# Side chains at the interface of a minibinder and a viral replication protein

The starting design is a 74-residue minibinder that sits against a putative viral replication protein from Circoviridae sp.

Target sequence: MSKQVIGRTFIGTLNNPTEHYPDITPAEYLEAWRTRAGAEYVTGQLEKGQEGTVHIQFFVQWKKPTKKAITALKKHCKHAHFELVKVNNGADDYCNKEDTRVEGPWEYGLKPARKNLKGDTRRRNE

Starting binder sequence: DEDENELSYIDVRYRARRELAELGYGPQRPFDLRPVDPDSDDPNEYIAEFYDASGRFRRFLVEVDGIRLTFTEQ

Modelled complex:
């Protein structure tokens, strides 16, 4: 039995986007999470992994009280893989890192303020 | 979910633009695809909106049945 993963915040990965959707740019792909999947915020970029695989790496979040199951996210993009973000300790920064970036980053929607991150107040003063 | 022959939103958007181009409409960017019912969790009817290669605005109803798309100009 598979366990249903539900939340408001996810990291997503779309491997080999041009093999699936050659005429959809990464910017258009990311924007659609906000405009058509109802996300409040999305940010991401086109990256190249250590094995040479090109992928879109993105962070997507819905406004309270909305919660999404991964199966619902698959209704928007079935080829993407998702991981729940329970506490945002920089997951959006992970999706914007420069050392693997091919193109981007792009950002759409209202960037949420970070809330009560566990043990994170010291890093804010940096 | 055991039925993996369904099209996700991004699949429909890609297929719709490609098939409208094959029909000769020449969709330019931006190409918009929105569900007819924005509150549906699993929509099967969409509106495609775009300017064609001649600069003319076009609108189509896109109906999804399994993996088949049909187009009706609005």
């Amino acid at each position: 039995m598979s366990k249903q993963v539900i939340g408001r915040t996810f990291i997503g990965t779309l491997n080999n986007p041009t093999e699936h959707y050659p005429d959809i740019t990464p910017a258009e792909y990311l924007e659609a999470w906000r405009t058509r999947a109802g996300a409040e915020y999305v940010t991401g970029q086109l990256e190249k992994g250590q094995e040479g695989t090109v992928h879109i790496q993105f962070f997507v979040q819905w406004k309270k009280p909305t919660k999404k199951a991964i199966t619902a996210l698959k209704k928007h993009c079935k080829h993407a893989h998702f991981e729940l973000v329970k506490v945002n300790n920089g997951a959006d920064d992970y999706c914007n890192k420069e050392d693997t970036r091919v193109e981007g980053p792009w950002e759409y929607g209202l960037k949420p303020a970070r809330k009560n991150l566990k043990g994170d107040t010291r890093r804010r003063n940096e | 979910d055991e039925d993996e022959n369904e099209l996700s939103y991004i699949d429909v958007r890609y297929r719709a633009r490609r098939e409208l181009a094959e029909l000769g409409y020449g969709p330019q960017r931006p190409f918009d695809l929105r569900p007819v019912d924005p509150d549906s969790d699993d929509p099967n009817e969409y509106i495609a909106e775009f300017y064609d290669a001649s600069g003319r605005f076009r609108r189509f109803l896109v109906e999804v049945d399994g993996i088949r798309l049909t187009f009706t100009e609005q």

Nothing here is measured in an assay: all structures and effects on binding are a model's predictions.

The binder's first helix lies at the centre of the interface. Its Tyr9 and Ile10 form backbone hydrogen bonds with the target's His76, while Tyr14 and Arg17 meet the target loop around Asp23. The binder's first strand runs past the target's Arg36, and its loops supply salt bridges to the target's Glu28 and Lys75.

Each trial makes one substitution in the parent sequence, meaning the best binder design so far, and is judged against that parent.

## The loop leading into the first helix

Trial 1 changes serine 8 to aspartate, and the variant shows greatly reduced predicted binding. Ser8 lies along the target from Lys75 to Lys78, hydrogen bonding to the backbone of His76 and Lys78. With Asp8, the model cannot place the binder reliably. An acid near lysines looks reasonable, but charge pairing is apparently not enough in this parent.

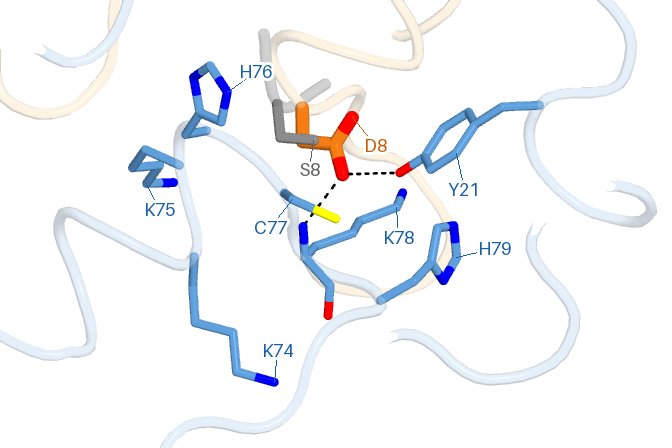
Serine 8 to aspartate, with the old side chain in gray, the new one in orange, and target residues including Lys75, His76 and Lys78 in blue. The close-ups each come from a single predicted structure, whose polar contacts are dashed; the text follows the consensus of the predictions, so the two can differ.

In trial 2, model output for serine 8 to asparagine is severely impaired binding. Asparagine is neutral and can donate hydrogen bonds as serine does, yet no dependable arrangement emerges to show whether it reaches the same target backbone.

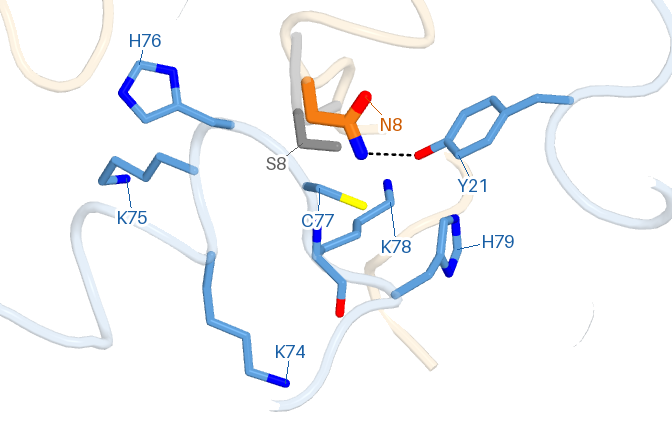
Serine 8 to asparagine, beside the target's Tyr21 and Lys74 through His79.

What serine 8 to glutamine produces in trial 3 is much weaker predicted binding. A longer, more flexible amide replaces the hydroxyl that bonds to the target backbone, and the binder's position is again uncertain. The parent sequence keeps Ser8.

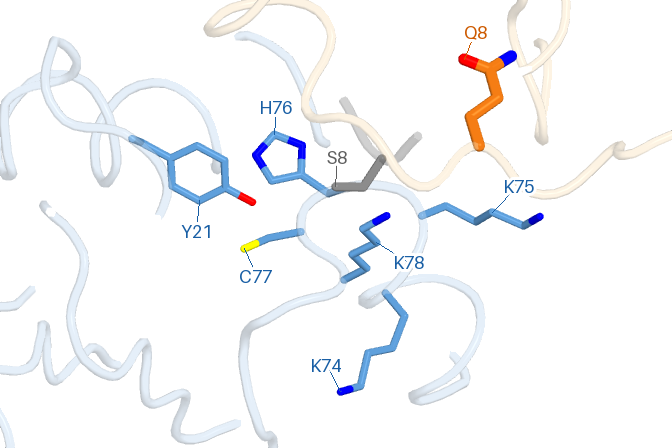
Serine 8 to glutamine, overlaid on the parent's pose near the target's Lys74 through Lys78.

## The first strand

The proline 35 to valine variant of trial 4 shows sharply reduced binding in the model. Pro35 has no persistent contact with the target, and the variant yields no trustworthy complex, so contacts do not explain the loss. Proline's restricted backbone may help shape this part of the binder.

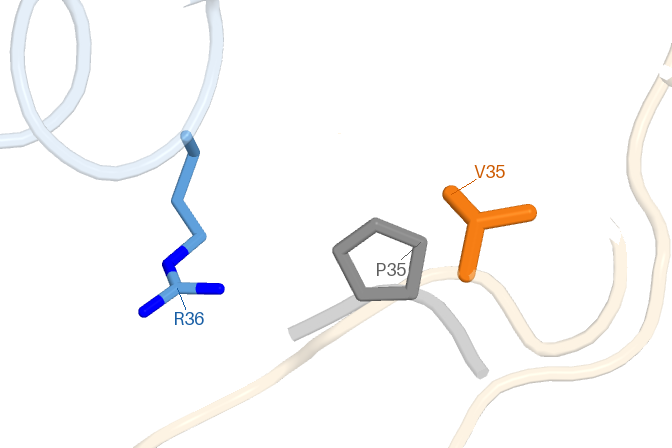
Proline 35 to valine, near the target's Arg36.

## The face of the first helix

For isoleucine 10 to tyrosine, trial 5, the model reports greatly improved binding. Ile10 rests against the target's Tyr21, Tyr29 and His76. Tyr10 keeps these neighbours and the backbone bond to His76, extends to the target's Ile24, Ala32 and Cys77, and adds hydrogen bonds to His76 and the backbone of Tyr29. A larger ring with a polar tip probably fills this partly aromatic site more completely.

Elsewhere, the binder's Arg13 and Arg17 settle against the target's Ile24 and Asp23, respectively, and its Asp41 gains a salt bridge to the target's Lys68, although its Tyr14 leaves the target's Tyr21. Tyr10 enters the parent sequence.

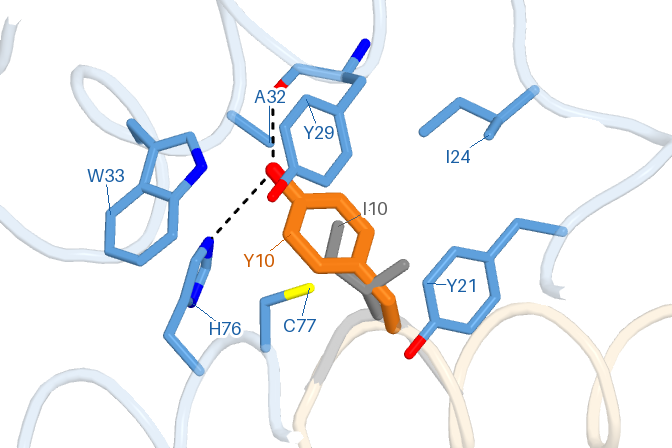
Isoleucine 10 to tyrosine, among the target's Tyr21, Ile24, Tyr29, Ala32, His76 and Cys77.

Changing arginine 13 to tyrosine in trial 6 produces tighter predicted binding. Both side chains lean on the target's Ile24, but an aromatic ring plausibly suits that nonpolar residue better than a flexible, charged chain. The neighbouring binder residue Tyr14 now meets the target's Tyr21 and Ile24 and hydrogen bonds to Asp23. Meanwhile, the binder's Ser8 loses contact with the target's His76 and Cys77, along with its bond to the Lys78 backbone. Tyr13 is carried forward.

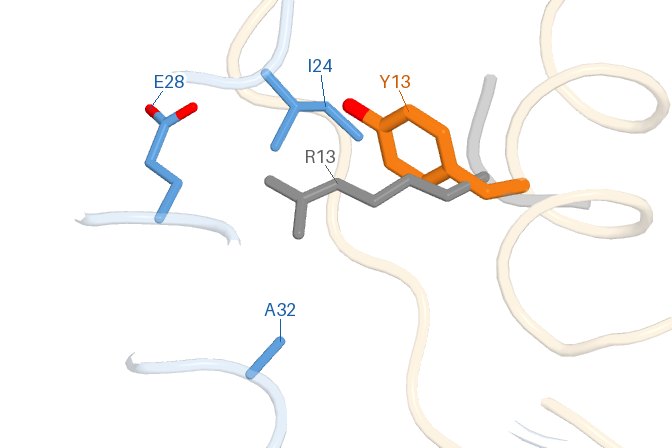
Arginine 13 to tyrosine, with the target's Ile24, Glu28 and Ala32.

In trial 7, the tyrosine 10 to glutamate variant shows far lower predicted binding. In this parent, Tyr10 nestles among the target's Tyr21, Ile24, Tyr29, His76 and Cys77, though its earlier hydrogen bonds no longer appear. The variant cannot be positioned with confidence. Removing the ring and putting a charge into largely nonpolar surroundings are both likely to be costly.

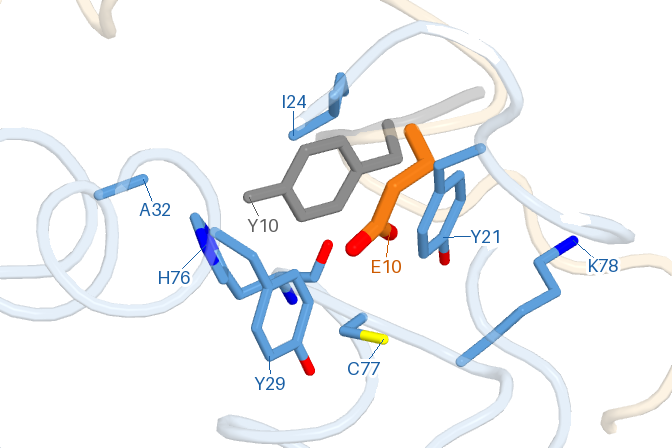
Tyrosine 10 to glutamate, overlaid on the parent's pose among the target's Tyr21, Ile24, Tyr29 and His76.

Model output for tyrosine 9 to aspartate, trial 8, is strongly impaired binding. Tyr9 lies against the target's Arg36 and His76, and its backbone bonds to that of Lys75 and His76. Aspartate could in principle keep those backbone bonds, but the binder finds no reliable position, suggesting that the ring itself matters.

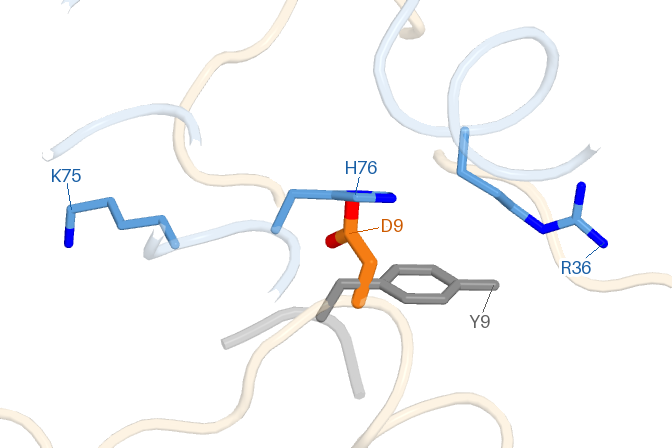
Tyrosine 9 to aspartate, beside the target's Arg36, Lys75 and His76.

## The polar contacts around the helix

What aspartate 32 to glutamate produces in trial 9 is much weaker modelled binding. Asp32, on the first strand, forms a salt bridge with the target's Arg36. Glutamate keeps the charge and adds only a methylene group, yet the complex becomes uncertain. Reach may matter here as well as charge.

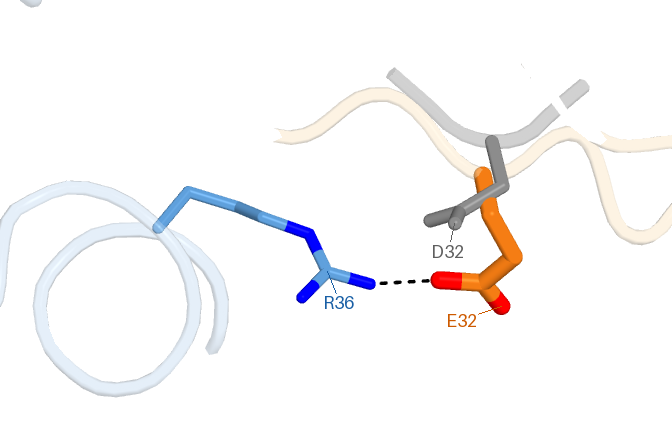
Aspartate 32 to glutamate, next to the target's Arg36.

The serine 8 to arginine variant of trial 10 shows a large drop in predicted binding. Ser8 now touches only the target's Lys75, and Arg8 gives no structure reliable enough to interpret. A long, positive side chain is probably a poor match for a target segment bearing Lys75 and Lys78.

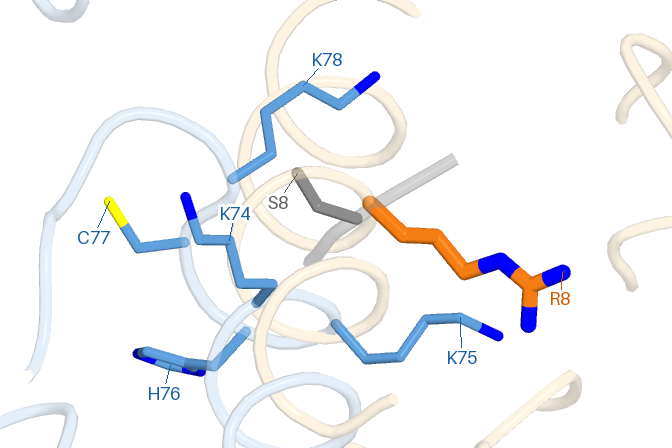
Serine 8 to arginine, overlaid on the parent's pose beside the target's Lys74 through Lys78.

For glutamate 6 to aspartate in trial 11, the model reports essentially unaltered binding. Glu6, in the loop before the helix, both lies against the target's Lys75 and forms a salt bridge with it. Asp6 retains only the bridge, so the extra contact seems to add little. The parent sequence keeps Glu6.

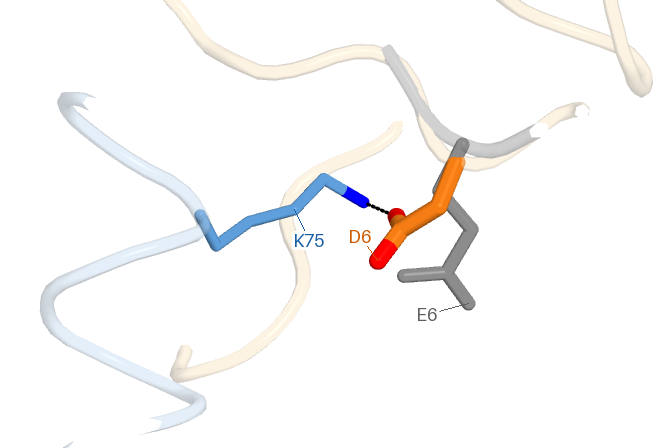
Glutamate 6 to aspartate, beside the target's Lys75.

Changing arginine 29 to lysine in trial 12 produces far weaker predicted binding. From its loop, Arg29 hydrogen bonds to the backbone of the target's Asp23 and forms a salt bridge with Glu28. Lys29 preserves both interactions but no longer rests against Asp23, and the binder's Asp39 loses its backbone hydrogen bond to the target's Lys68. Arginine's broad, flat end may fit better, though these modest changes only partly explain so large a loss.

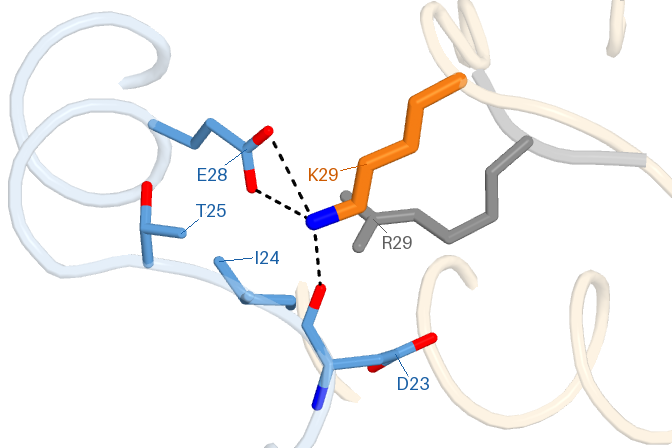
Arginine 29 to lysine, with the target's Asp23, Ile24, Thr25 and Glu28.

In trial 13, the aspartate 42 to asparagine variant shows about the same predicted binding as its parent. This loop residue trades a salt bridge with the target's Lys75 for a hydrogen bond to the same lysine. A neutral polar partner appears sufficient, but with no clear gain, Asp42 stays.

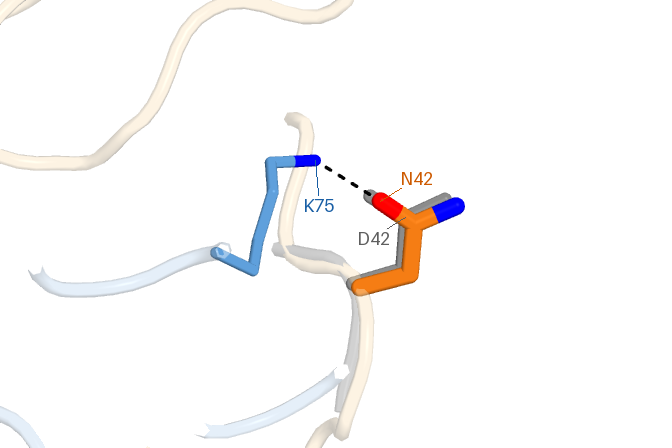
Aspartate 42 to asparagine, beside the target's Lys75.

## The first helix and its preceding loop

Model output for tyrosine 14 to alanine, trial 14, is severely impaired binding. Tyr14 covers the target's Tyr21, Pro22 and Ile24 and hydrogen bonds to Asp23, whereas Ala14 only grazes Tyr21. The binder also loses the contact from Pro35 to the target's Arg36 and the bond from Asp39 to the target's Lys68. Its Ser8 regains contacts with the target's His76 and Cys77, but these apparently cannot replace a ring spanning the target loop.

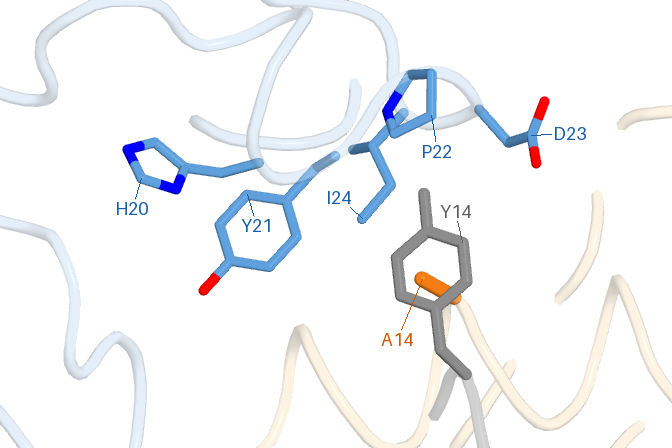
Tyrosine 14 to alanine, against the target's His20 through Ile24.

What serine 8 to aspartate produces in trial 15 is tighter predicted binding. Where Ser8 touches only the target's Lys75, Asp8 also meets His76 and Lys78 and hydrogen bonds to the Lys78 backbone. The binder's Glu6 loses its salt bridge to the target's Lys75, yet the balance is favorable, and Asp8 joins the parent sequence.

The same substitution fares very badly in trial 1, and the two parents differ only by Tyr10 and Tyr13. Perhaps those rings seat the helix well enough for a short acid to benefit from this lysine-rich segment. A substitution's effect depends on the sequence around it.

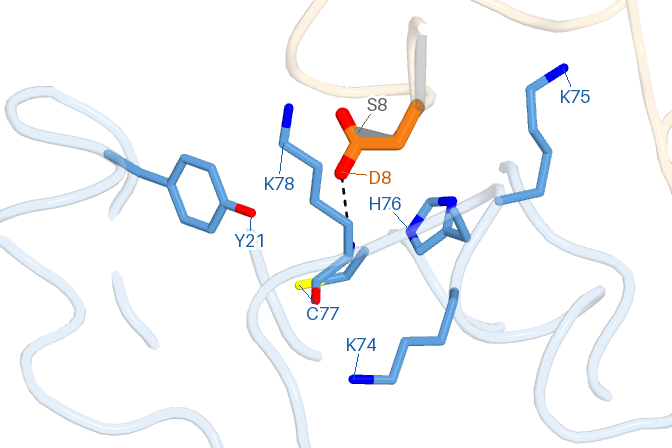
Serine 8 to aspartate, beside the target's Tyr21 and Lys74 through Lys78.

The aspartate 8 to tryptophan variant of trial 16 shows greatly reduced binding in the model. Asp8 sits close enough to bond to the backbone of the target's Lys78, while Trp8 leaves the binder's placement unresolved. The bulky indole probably cannot be accommodated so near the target chain.

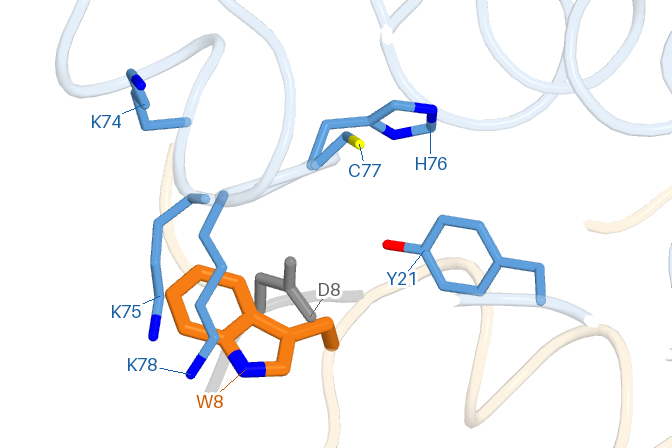
Aspartate 8 to tryptophan, near the target's Lys75, His76, Cys77 and Lys78.

For tyrosine 10 to serine in trial 17, the model reports strongly impaired binding. Serine keeps a hydroxyl but lacks the ring that contacts the target's Tyr21, Ile24, Tyr29, His76 and Cys77, and no convincing complex results. Taken with isoleucine and glutamate, this suggests that the site rewards a large nonpolar surface.

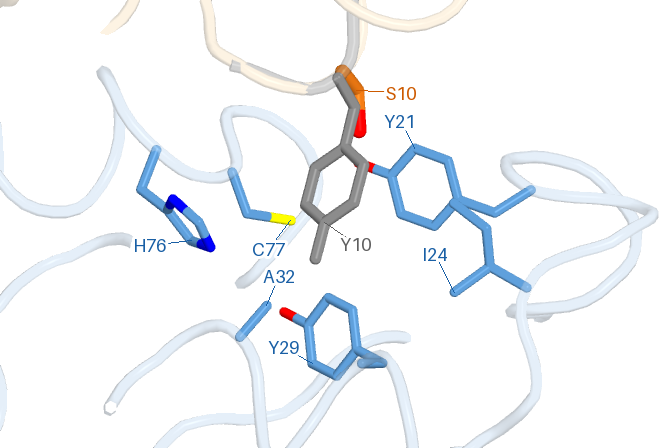
Tyrosine 10 to serine, overlaid on the parent's pose among the target's Tyr21, Ile24, Tyr29 and His76.

## Acidic residues flanking the helix

Changing glutamate 6 to aspartate in trial 18, now alongside Asp8, leaves predicted binding about the same. Glu6 only brushes the target's Lys78, and Asp6 makes similarly faint contact with Lys75. The binder's Leu7 gains a backbone hydrogen bond to the target's Lys75 without evident benefit, so Glu6 stays.

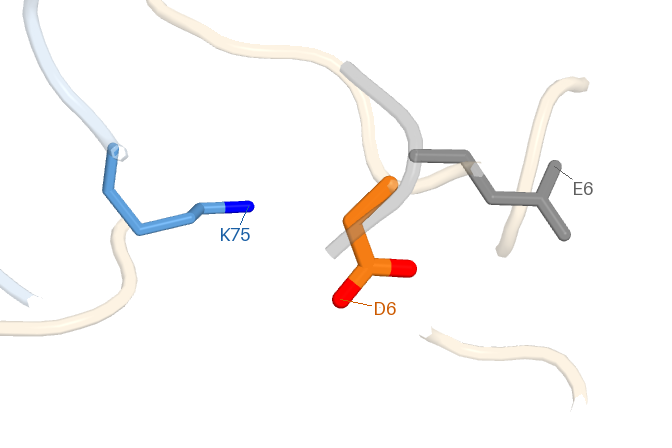
Glutamate 6 to aspartate, near the target's Lys75.

In trial 19, the aspartate 32 to tryptophan variant shows reduced predicted binding. The salt bridge to the target's Arg36 disappears, and although an indole can stack against arginine, Trp32 hardly reaches it. The loss is smaller than with glutamate, a difference the contacts do not explain. Asp32 is retained.

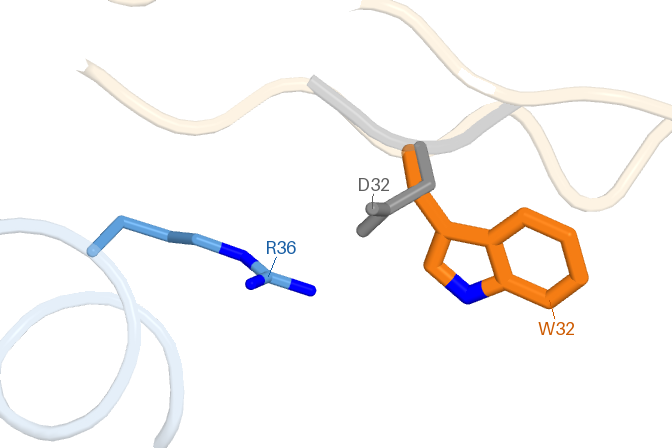
Aspartate 32 to tryptophan, next to the target's Arg36.

## The interface as a whole

The best design comes from trial 15 and combines isoleucine 10 to tyrosine, arginine 13 to tyrosine and serine 8 to aspartate. It is predicted to bind far better than the starting design, and its interface is modelled with confidence.

Final binder sequence: DEDENELDYYDVYYRARRELAELGYGPQRPFDLRPVDPDSDDPNEYIAEFYDASGRFRRFLVEVDGIRLTFTEQ

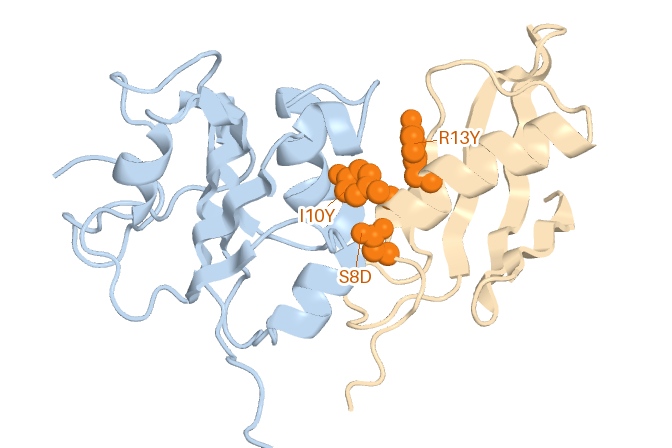
The final complex, with the target in pale blue, the binder in pale orange, and the substituted side chains Asp8, Tyr10 and Tyr13 as orange spheres.

The predictions favor an aromatic face on the binder's first helix. Tyr10, the source of the largest gain, occupies the site lined by the target's Tyr21, Ile24, Tyr29, His76 and Cys77. Around it, the binder's Tyr9 meets the target's Arg36 and His76, its Tyr13 meets the target's Ile24, and its Tyr14 spans the target loop from Tyr21 to Ile24. Small or acidic replacements tried at positions 9, 10 and 14 all fare very badly.

Beside this face, the predictions favor charged side chains of a particular shape: Arg29 for the target's Asp23 and Glu28, and Asp32 for the target's Arg36. Even substitutions that preserve charge are costly there, as is valine in place of the binder's Pro35. Binder position 8 favors a short side chain, serine in the starting sequence and aspartate once Tyr10 and Tyr13 are present. Amides there fare poorly in the starting sequence, as do arginine and tryptophan in later parents. Binder positions 6 and 42 are more forgiving, accepting a shorter acid and a neutral amide, respectively, with little change in predicted binding.